User: What chemical problem does this site pose?

Model: The target, a mandelate racemase/muconate lactonizing enzyme C-terminal domain-containing protein from a Poribacteria bacterium, presents loops and helices that mix charged and nonpolar groups. A binder must cover that surface while compensating for any water it strips from the charges. Every structure and outcome here comes from computation, not experiment.

User: The target is: MGQAVGLPIAQMLGPSQSEVPIAYWSHSFPPKIMRQETEIAIESGFKAHKFKRRAHTDVIDQVECIFEVCPEDYEITIDANCTFGIPERVIEIGRQLQKYPQVKCLESPIDQEDVDGYRQLKDSLGYPLVIHFGSSHPTISLSTDTYDYYVLGSWAPSIMRYANIISSANKPFWMQMGFTGISAVFMAHLAAAIPNASLAHVSLFRLLEHSLLAEPLQISKGKAKVPEKPGFGIEIDMDAIDKYRVA

The starting 70-residue minibinder is: MVKLTEEDLEEVFEDAVAEAREQGNEIPDSLREKVYEKARELHEKHGFVKTEDLIEFVKKEYPEVWKEAN

Structure prediction before any mutation:
Amino acid sequence: MGQAVGLPIAQMLGPSQSEVPIAYWSHSFPPKIMRQETEIAIESGFKAHKFKRRAHTDVIDQVECIFEVCPEDYEITIDANCTFGIPERVIEIGRQLQKYPQVKCLESPIDQEDVDGYRQLKDSLGYPLVIHFGSSHPTISLSTDTYDYYVLGSWAPSIMRYANIISSANKPFWMQMGFTGISAVFMAHLAAAIPNASLAHVSLFRLLEHSLLAEPLQISKGKAKVPEKPGFGIEIDMDAIDKYRVA
Amino acid sequence: MVKLTEEDLEEVFEDAVAEAREQGNEIPDSLREKVYEKARELHEKHGFVKTEDLIEFVKKEYPEVWKEAN
């Protein structure tokens, strides 16, 4: 569609931004490696960092290592993937996290369907709480006022329908797309056209050896530049496709 | 409290091996199951597993494996 009319896809969706906020993503690493990841993120132009917490990791040590090297305006999201298990554990950890002002929100600290548990967290902690939109029934999650931000990704039945629902509820969200540079560009175009898609977006494409793009997505000062060429504004590296496979 | 998966335990062991190597020592693979058992114990007690606690465990229980590096 965009190439047929000579416009980038984002501009065909309506008024759009030329840049979108983007977060560095790192796996769950021990403290020394987490520090190295943070240095790479800063050198790569990121201002926001999402990392996974695994059940065996000491999240306080992980955060401390980021804190030791990160600037004051760096934003940390902890994605616990439900591994804290119960609200009491999250409250205990959350109180320890308060000395790190860069920690901005907690993603999926416990079972995302546990509305009562999230209410307990909201009453006990000052952190914005994040779930994947649709993990609880949308009517319940939006009406309970216990979830502050949402994650919207490729698993959604209809990305634009969900984006409109979240936006109508005046909730901020970020988008999370898979492992390819192509999906990262798709995400950037969509986010640029959606005002409530205002939080730093996440793509895991940096885990792959090659982005599958002839020209990689440009990142500077925490923003990804939305390609300006018609359509998605990208050229696919067909040699890389033949060499690598991505999810 | 969620339980440690096999993948979690593998990472715990690999982290301990890497740390020991930085200190000039080698944790043999024959201790893998002993380290796993200790990791489960520490996780049940604390909700996480610190690599330094596993190193102290190996130092205390298997001193012949652990050598000071100059």
């Amino acid at each position: 569609m965009g190439q047929a009319v000579g416009l980038p896809i984002a501009q065909m969706l309506g008024p759009s931004q030329s840049e979108v906020p983007i977060a560095y993503w790192s796996h769950s690493f021990p403290p020394k490696i987490m520090r190295q990841e943070t240095e790479i993120a800063i050198e790569s132009g990121f201002k926001a960092h999402k990392f996974k917490r695994r059940a065996h990791t000491d999240v306080i040590d992980q955060v401390e290592c980021i804190f030791e090297v990160c600037p004051e305006d760096y934003e940390i999201t902890i994605d616990a993937n439900c591994t804290f298990g119960i609200p009491e554990r999250v409250i205990e950890i959350g109180r320890q996290l308060q000395k790190y002002p860069q920690v901005k929100c907690l993603e999926s600290p416990i079972d995302q369907e546990d509305v009562d548990g999230y209410r307990q967290l909201k009453d006990s902690l000052g952190y914005p709480l994040v779930i994947h939109f649709g993990s609880s029934h949308p009517t319940i999650s939006l009406s309970t006022d216990t979830y502050d931000y949402y994650v919207l990704g490729s698993w959604a039945p209809s990305i634009m329908r969900y984006a409109n629902i979240i936006s109508s509820a005046n909730k901020p969200f970020w988008m999370q797309m898979g492992f390819t540079g192509i999906s990262a560009v798709f995400m950037a175009h969509l986010a640029a056209a959606i005002p409530n898609a205002s939080l730093a977006h996440v793509s895991l494409f940096r885990l792959l050896e090659h982005s599958l793009l002839a020209e990689p997505l440009q990142i500077s000062k925490g923003k990804a530049k939305v390609p300006e060429k018609p359509g998605f504004g990208i050229e696919i590296d067909m040699d890389a496709i033949d060499k690598y496979r991505v999810a | 409290m969620v339980k440690l998966t096999e993948e979690d335990l593998e990472e715990v062991f690999e982290d301990a091996v890497a740390e020991a190597r930085e200190q000039g020592n080698e944790i043999p693979d024959s201790l893998r199951e002993k380290v796993y058992e200790k990791a489960r114990e520490l996780h049940e007690k604390h909700g996480f597993v610190k690599t330094e606690d596993l190193i102290e465990f190996v130092k205390k229980e298997y001193p012949e494996v652990w050598k000071e590096a100059n």

Binder D15 has no steady contact, and F48 rests against target D58. How would you describe the impact of D15→W with F48→W on binding?

Model: Positive, by prediction, so this becomes the working design. Binder W15 spreads over target S28, F29, P30, H56 and T57, W48 stays against D58, and binder E19 gains a salt bridge to target K32. Covering new surface probably helps, though neither tryptophan is tested alone.

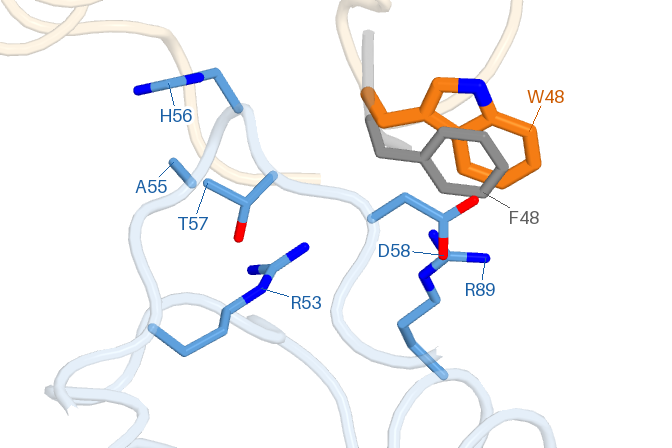
F48→W near target R53, D58 and R89, with the old side chain gray, the new one orange and target residues blue. In every panel, a dashed line is a polar contact in that particular model; the text follows the consensus of the predictions, so the two can differ.

User: Binder L4 touches target A55 and H56, and E22 pairs with target K32. Does L4→V with E22→Q bind more tightly or more loosely?

Model: More loosely, the prediction says, so both are dropped. Valine keeps only H56 and glutamine loses the salt bridge. Shorter reach or lost charge could be responsible.

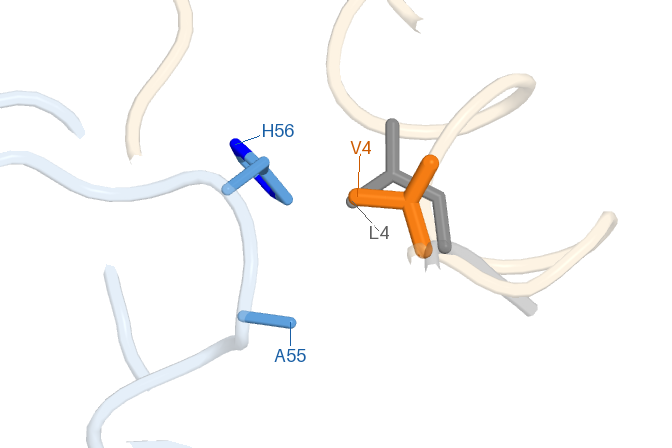
L4→V beside target A55 and H56.

User: Binder V12 touches target H56, and W15 covers the target's S28–P30 stretch, H56 and T57. Is V12→I with W15→L an improvement or a regression?

Model: A large predicted regression. No reliable pose emerges, so there are no contacts to read. Leucine may cover too little, or isoleucine may fit poorly.

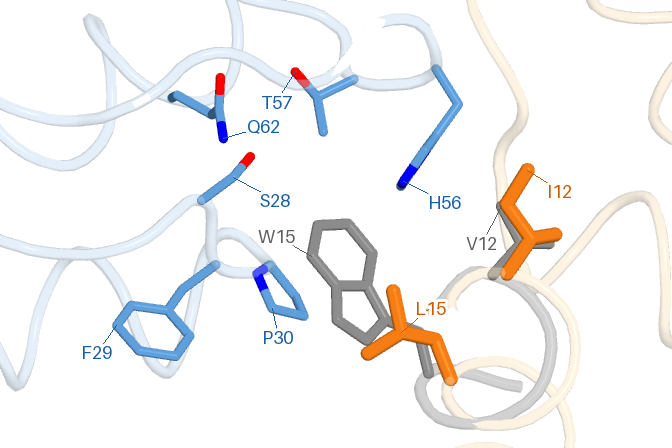
V12→I and W15→L near target F29, P30 and H56.

User: Binder D8 forms a salt bridge with target R54 and touches H56. What does D8→T do?

Model: Its computed effect is strongly negative, leaving the binder's placement uncertain. Threonine cannot offer R54 a negative charge, suggesting that this pairing anchors the first helix.

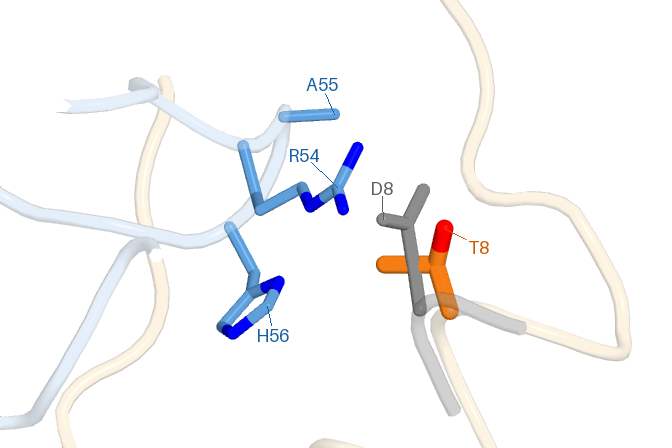
D8→T near target R54, A55 and H56.

User: Binder V12 lies against target H56. Does V12→S tighten or loosen binding?

Model: Neither; it is predicted to bind about as well, and valine stays. Serine hydrogen-bonds to H56, perhaps making up for the lost nonpolar contact.

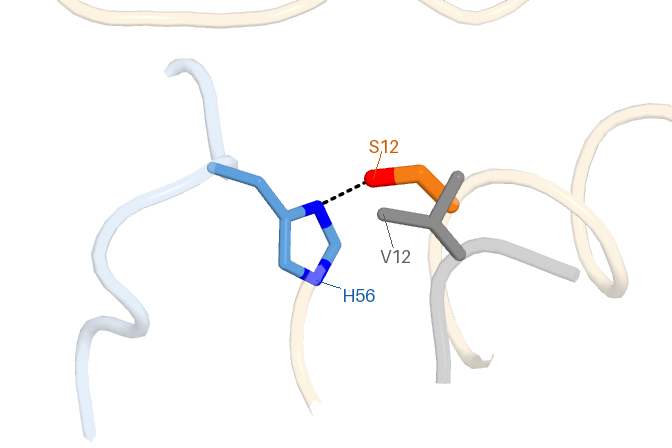
V12→S beside target H56.

User: Binder E11 pairs with target R54 and hydrogen-bonds to H56, while H46 grazes target R89. Is E11→Q with H46→F a step forward or back?

Model: A predicted step forward, and both join the working design. Glutamine keeps the H56 hydrogen bond and lies against R54, while F46's backbone hydrogen-bonds to R89. The charge at 11 seems dispensable, perhaps because binder D8 already serves R54, but the credit cannot be divided.

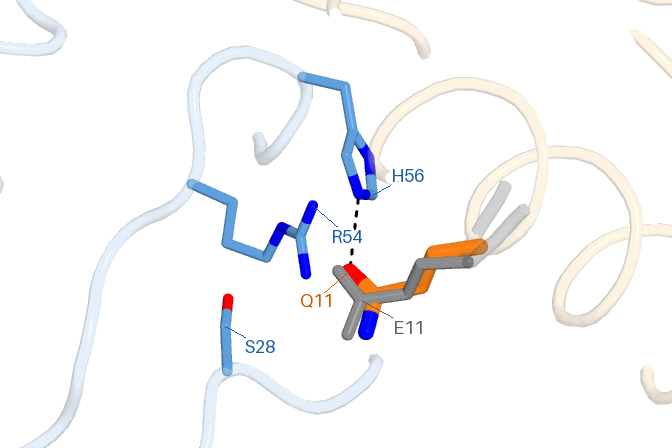
E11→Q near target S28, R54 and H56.

User: Binder V2 sits against target T83, and E22 now only brushes target K32. How do V2→D and E22→Y affect binding?

Model: Negatively, in the model, so neither is kept. Both contacts persist, leaving the loss unexplained, although partly burying a charge against T83 could be costly.

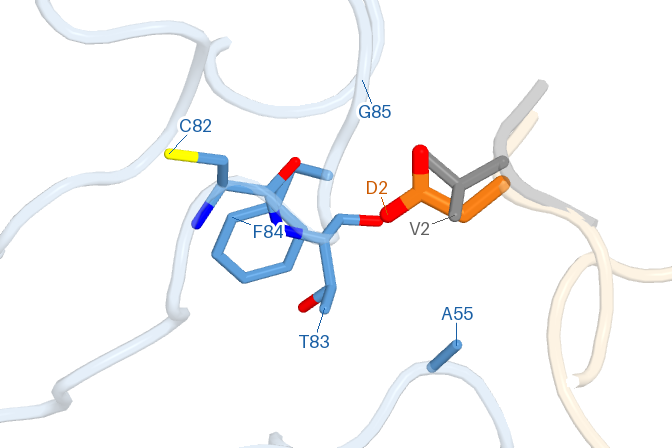
V2→D near target C82, T83 and F84.

User: Binder V12 and V49 both touch target H56, and V49 also bonds to it backbone to backbone. Is V12→I with V49→L tighter or looser?

Model: Far looser, as computed. The same contacts remain, so they offer no explanation. There may be little room for extra bulk around H56.

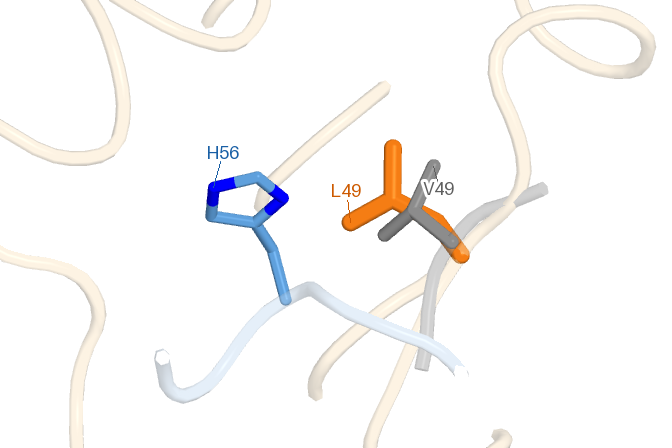
V49→L beside target H56.

User: Binder W48 now touches target D58, R89 and I93. Is W48→H better or worse?

Model: Neither; it is predicted to perform on par, and tryptophan stays. Histidine keeps only D58, suggesting that a smaller ring suffices.

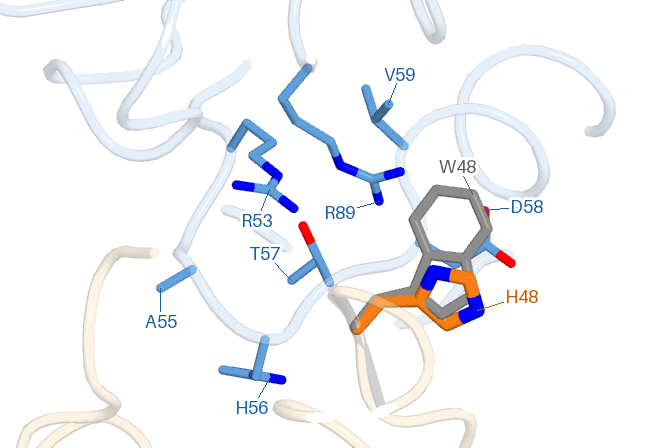
W48→H near target T57, D58 and R89.

User: With binder V2 on target T83 and W48 on target D58, R89 and I93, what is the impact of V2→N with W48→R?

Model: Strongly negative, by prediction. Asparagine adds a hydrogen bond to target C82's backbone and arginine pairs with D58, but binder K50 loses its salt bridge to target D61. Arginine may compete with K50 or be repelled by R89, though asparagine could also contribute.

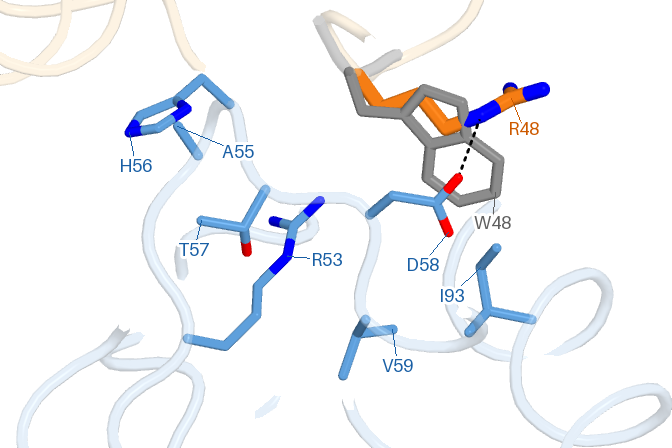
W48→R near target R53, D58 and I93.

User: Binder H43 hydrogen-bonds to the backbone of target A55. Does H43→Y strengthen or weaken binding?

Model: It is expected to strengthen it, and Y43 enters the working design. Tyrosine lies against A55 without that hydrogen bond, so the larger ring's fit probably matters more.

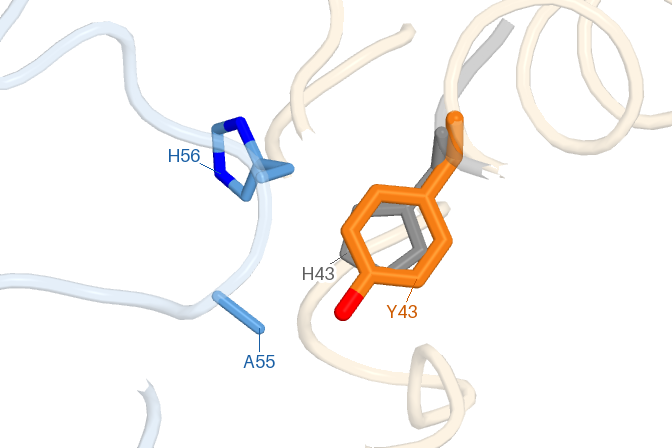
H43→Y beside target A55 and H56.

User: Binder G47 hydrogen-bonds through its backbone to target R89. Is G47→Q a gain or a loss?

Model: A large predicted loss. Glutamine reaches target F84, I86 and R89 and its backbone bonds to R53, but the binder shifts, and its V2 and L4 lose their contacts. This loop may need glycine's small size or flexibility.

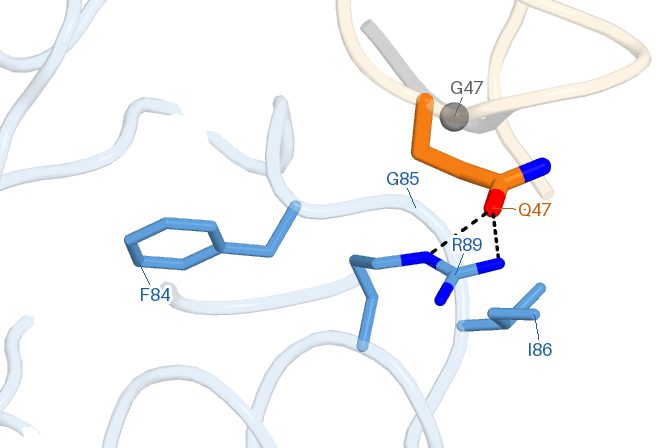
G47→Q near target F84, I86 and R89, with the old binder overlaid on the new pose.

User: Binder T5 skims target R54, and E19 pairs with target K32. What is the effect of T5→Y with E19→D?

Model: Sharply negative, in the model. Tyrosine meets target R54, N81 and T83, bonding to N81's backbone, but the pose moves and binder V2 and L4 disengage. Aspartate loses K32. Either added bulk or shortened reach might unseat the binder.

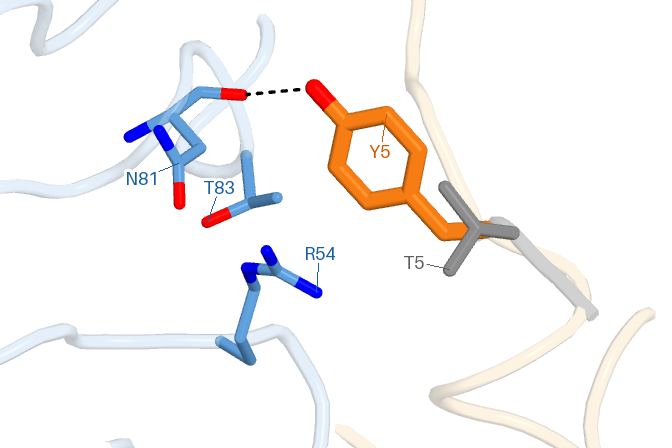
T5→Y near target R54, N81 and T83, with the old binder overlaid on the new pose.

User: Binder Y43 rests on target A55. Does Y43→S bind more tightly or more loosely?

Model: Much more loosely, by prediction. Serine makes no steady contact, supporting the idea that this position needs size to reach A55.

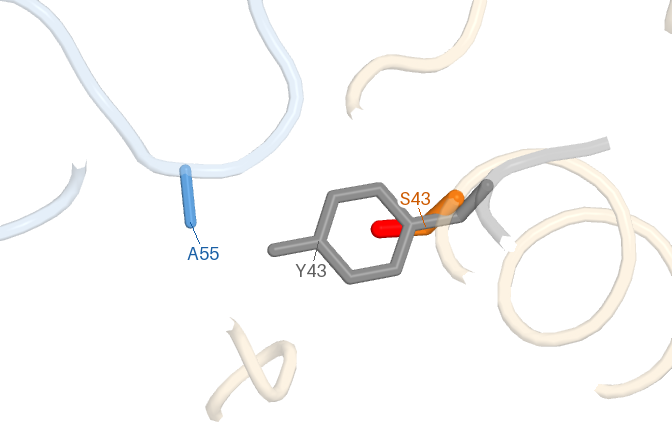
Y43→S beside target A55.

User: Binder E19 pairs with target K32, and V49 holds target H56 through packing and a backbone bond. Is E19→D with V49→I an improvement or a regression?

Model: A large computed regression. Aspartate pairs with target R54 instead, while isoleucine leaves H56 and barely reaches target H27. That suggests a repositioned binder, which either substitution could cause.

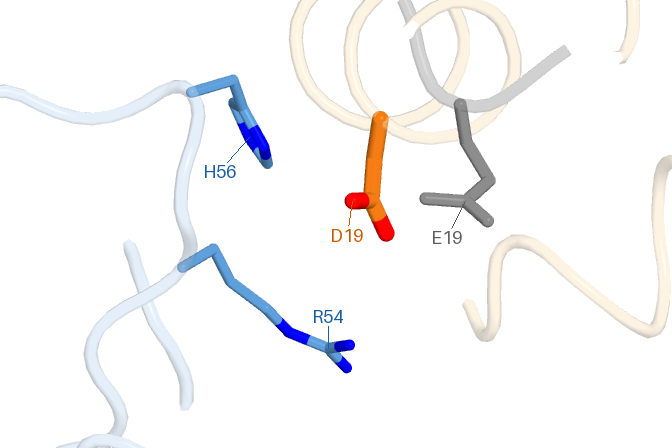
E19→D near target R54 and H56, with the old binder overlaid on the new pose.

User: Which design is best overall?

Model: The working design carrying E11→Q, D15→W, H43→Y, H46→F and F48→W. It has a confidently modelled interface and is predicted to bind far better than the start.

Its sequence is: MVKLTEEDLEQVFEWAVAEAREQGNEIPDSLREKVYEKARELYEKFGWVKTEDLIEFVKKEYPEVWKEAN

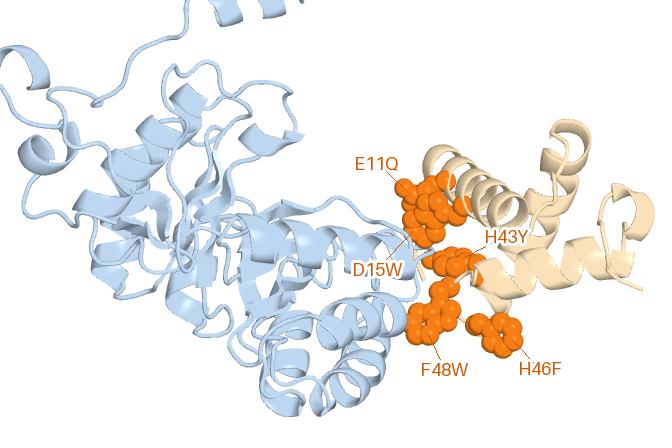
The final complex, with the target pale blue, the binder pale orange and the substituted side chains as orange spheres.

User: What does this target want from a binder?

Model: The predictions favor surrounding target H56 with binder L4, D8, Q11, V12, W15 and V49. The clearest preferences are an acid at binder position 8 for target R54, a large ring at 43 for target A55, and glycine at 47.

Paired substitutions more tentatively favor tryptophan at 15 over the target's S28–P30 stretch, glutamate at 19 for target K32, valine at 2 against target T83, and valine at 49. Position 48, against target D58, accepts tryptophan or histidine, and position 12 accepts valine or serine.

The predictions caution against extra bulk at 12 or 49, arginine at 48, and new contacts that come at the price of moving the binder's N-terminal loop off the target.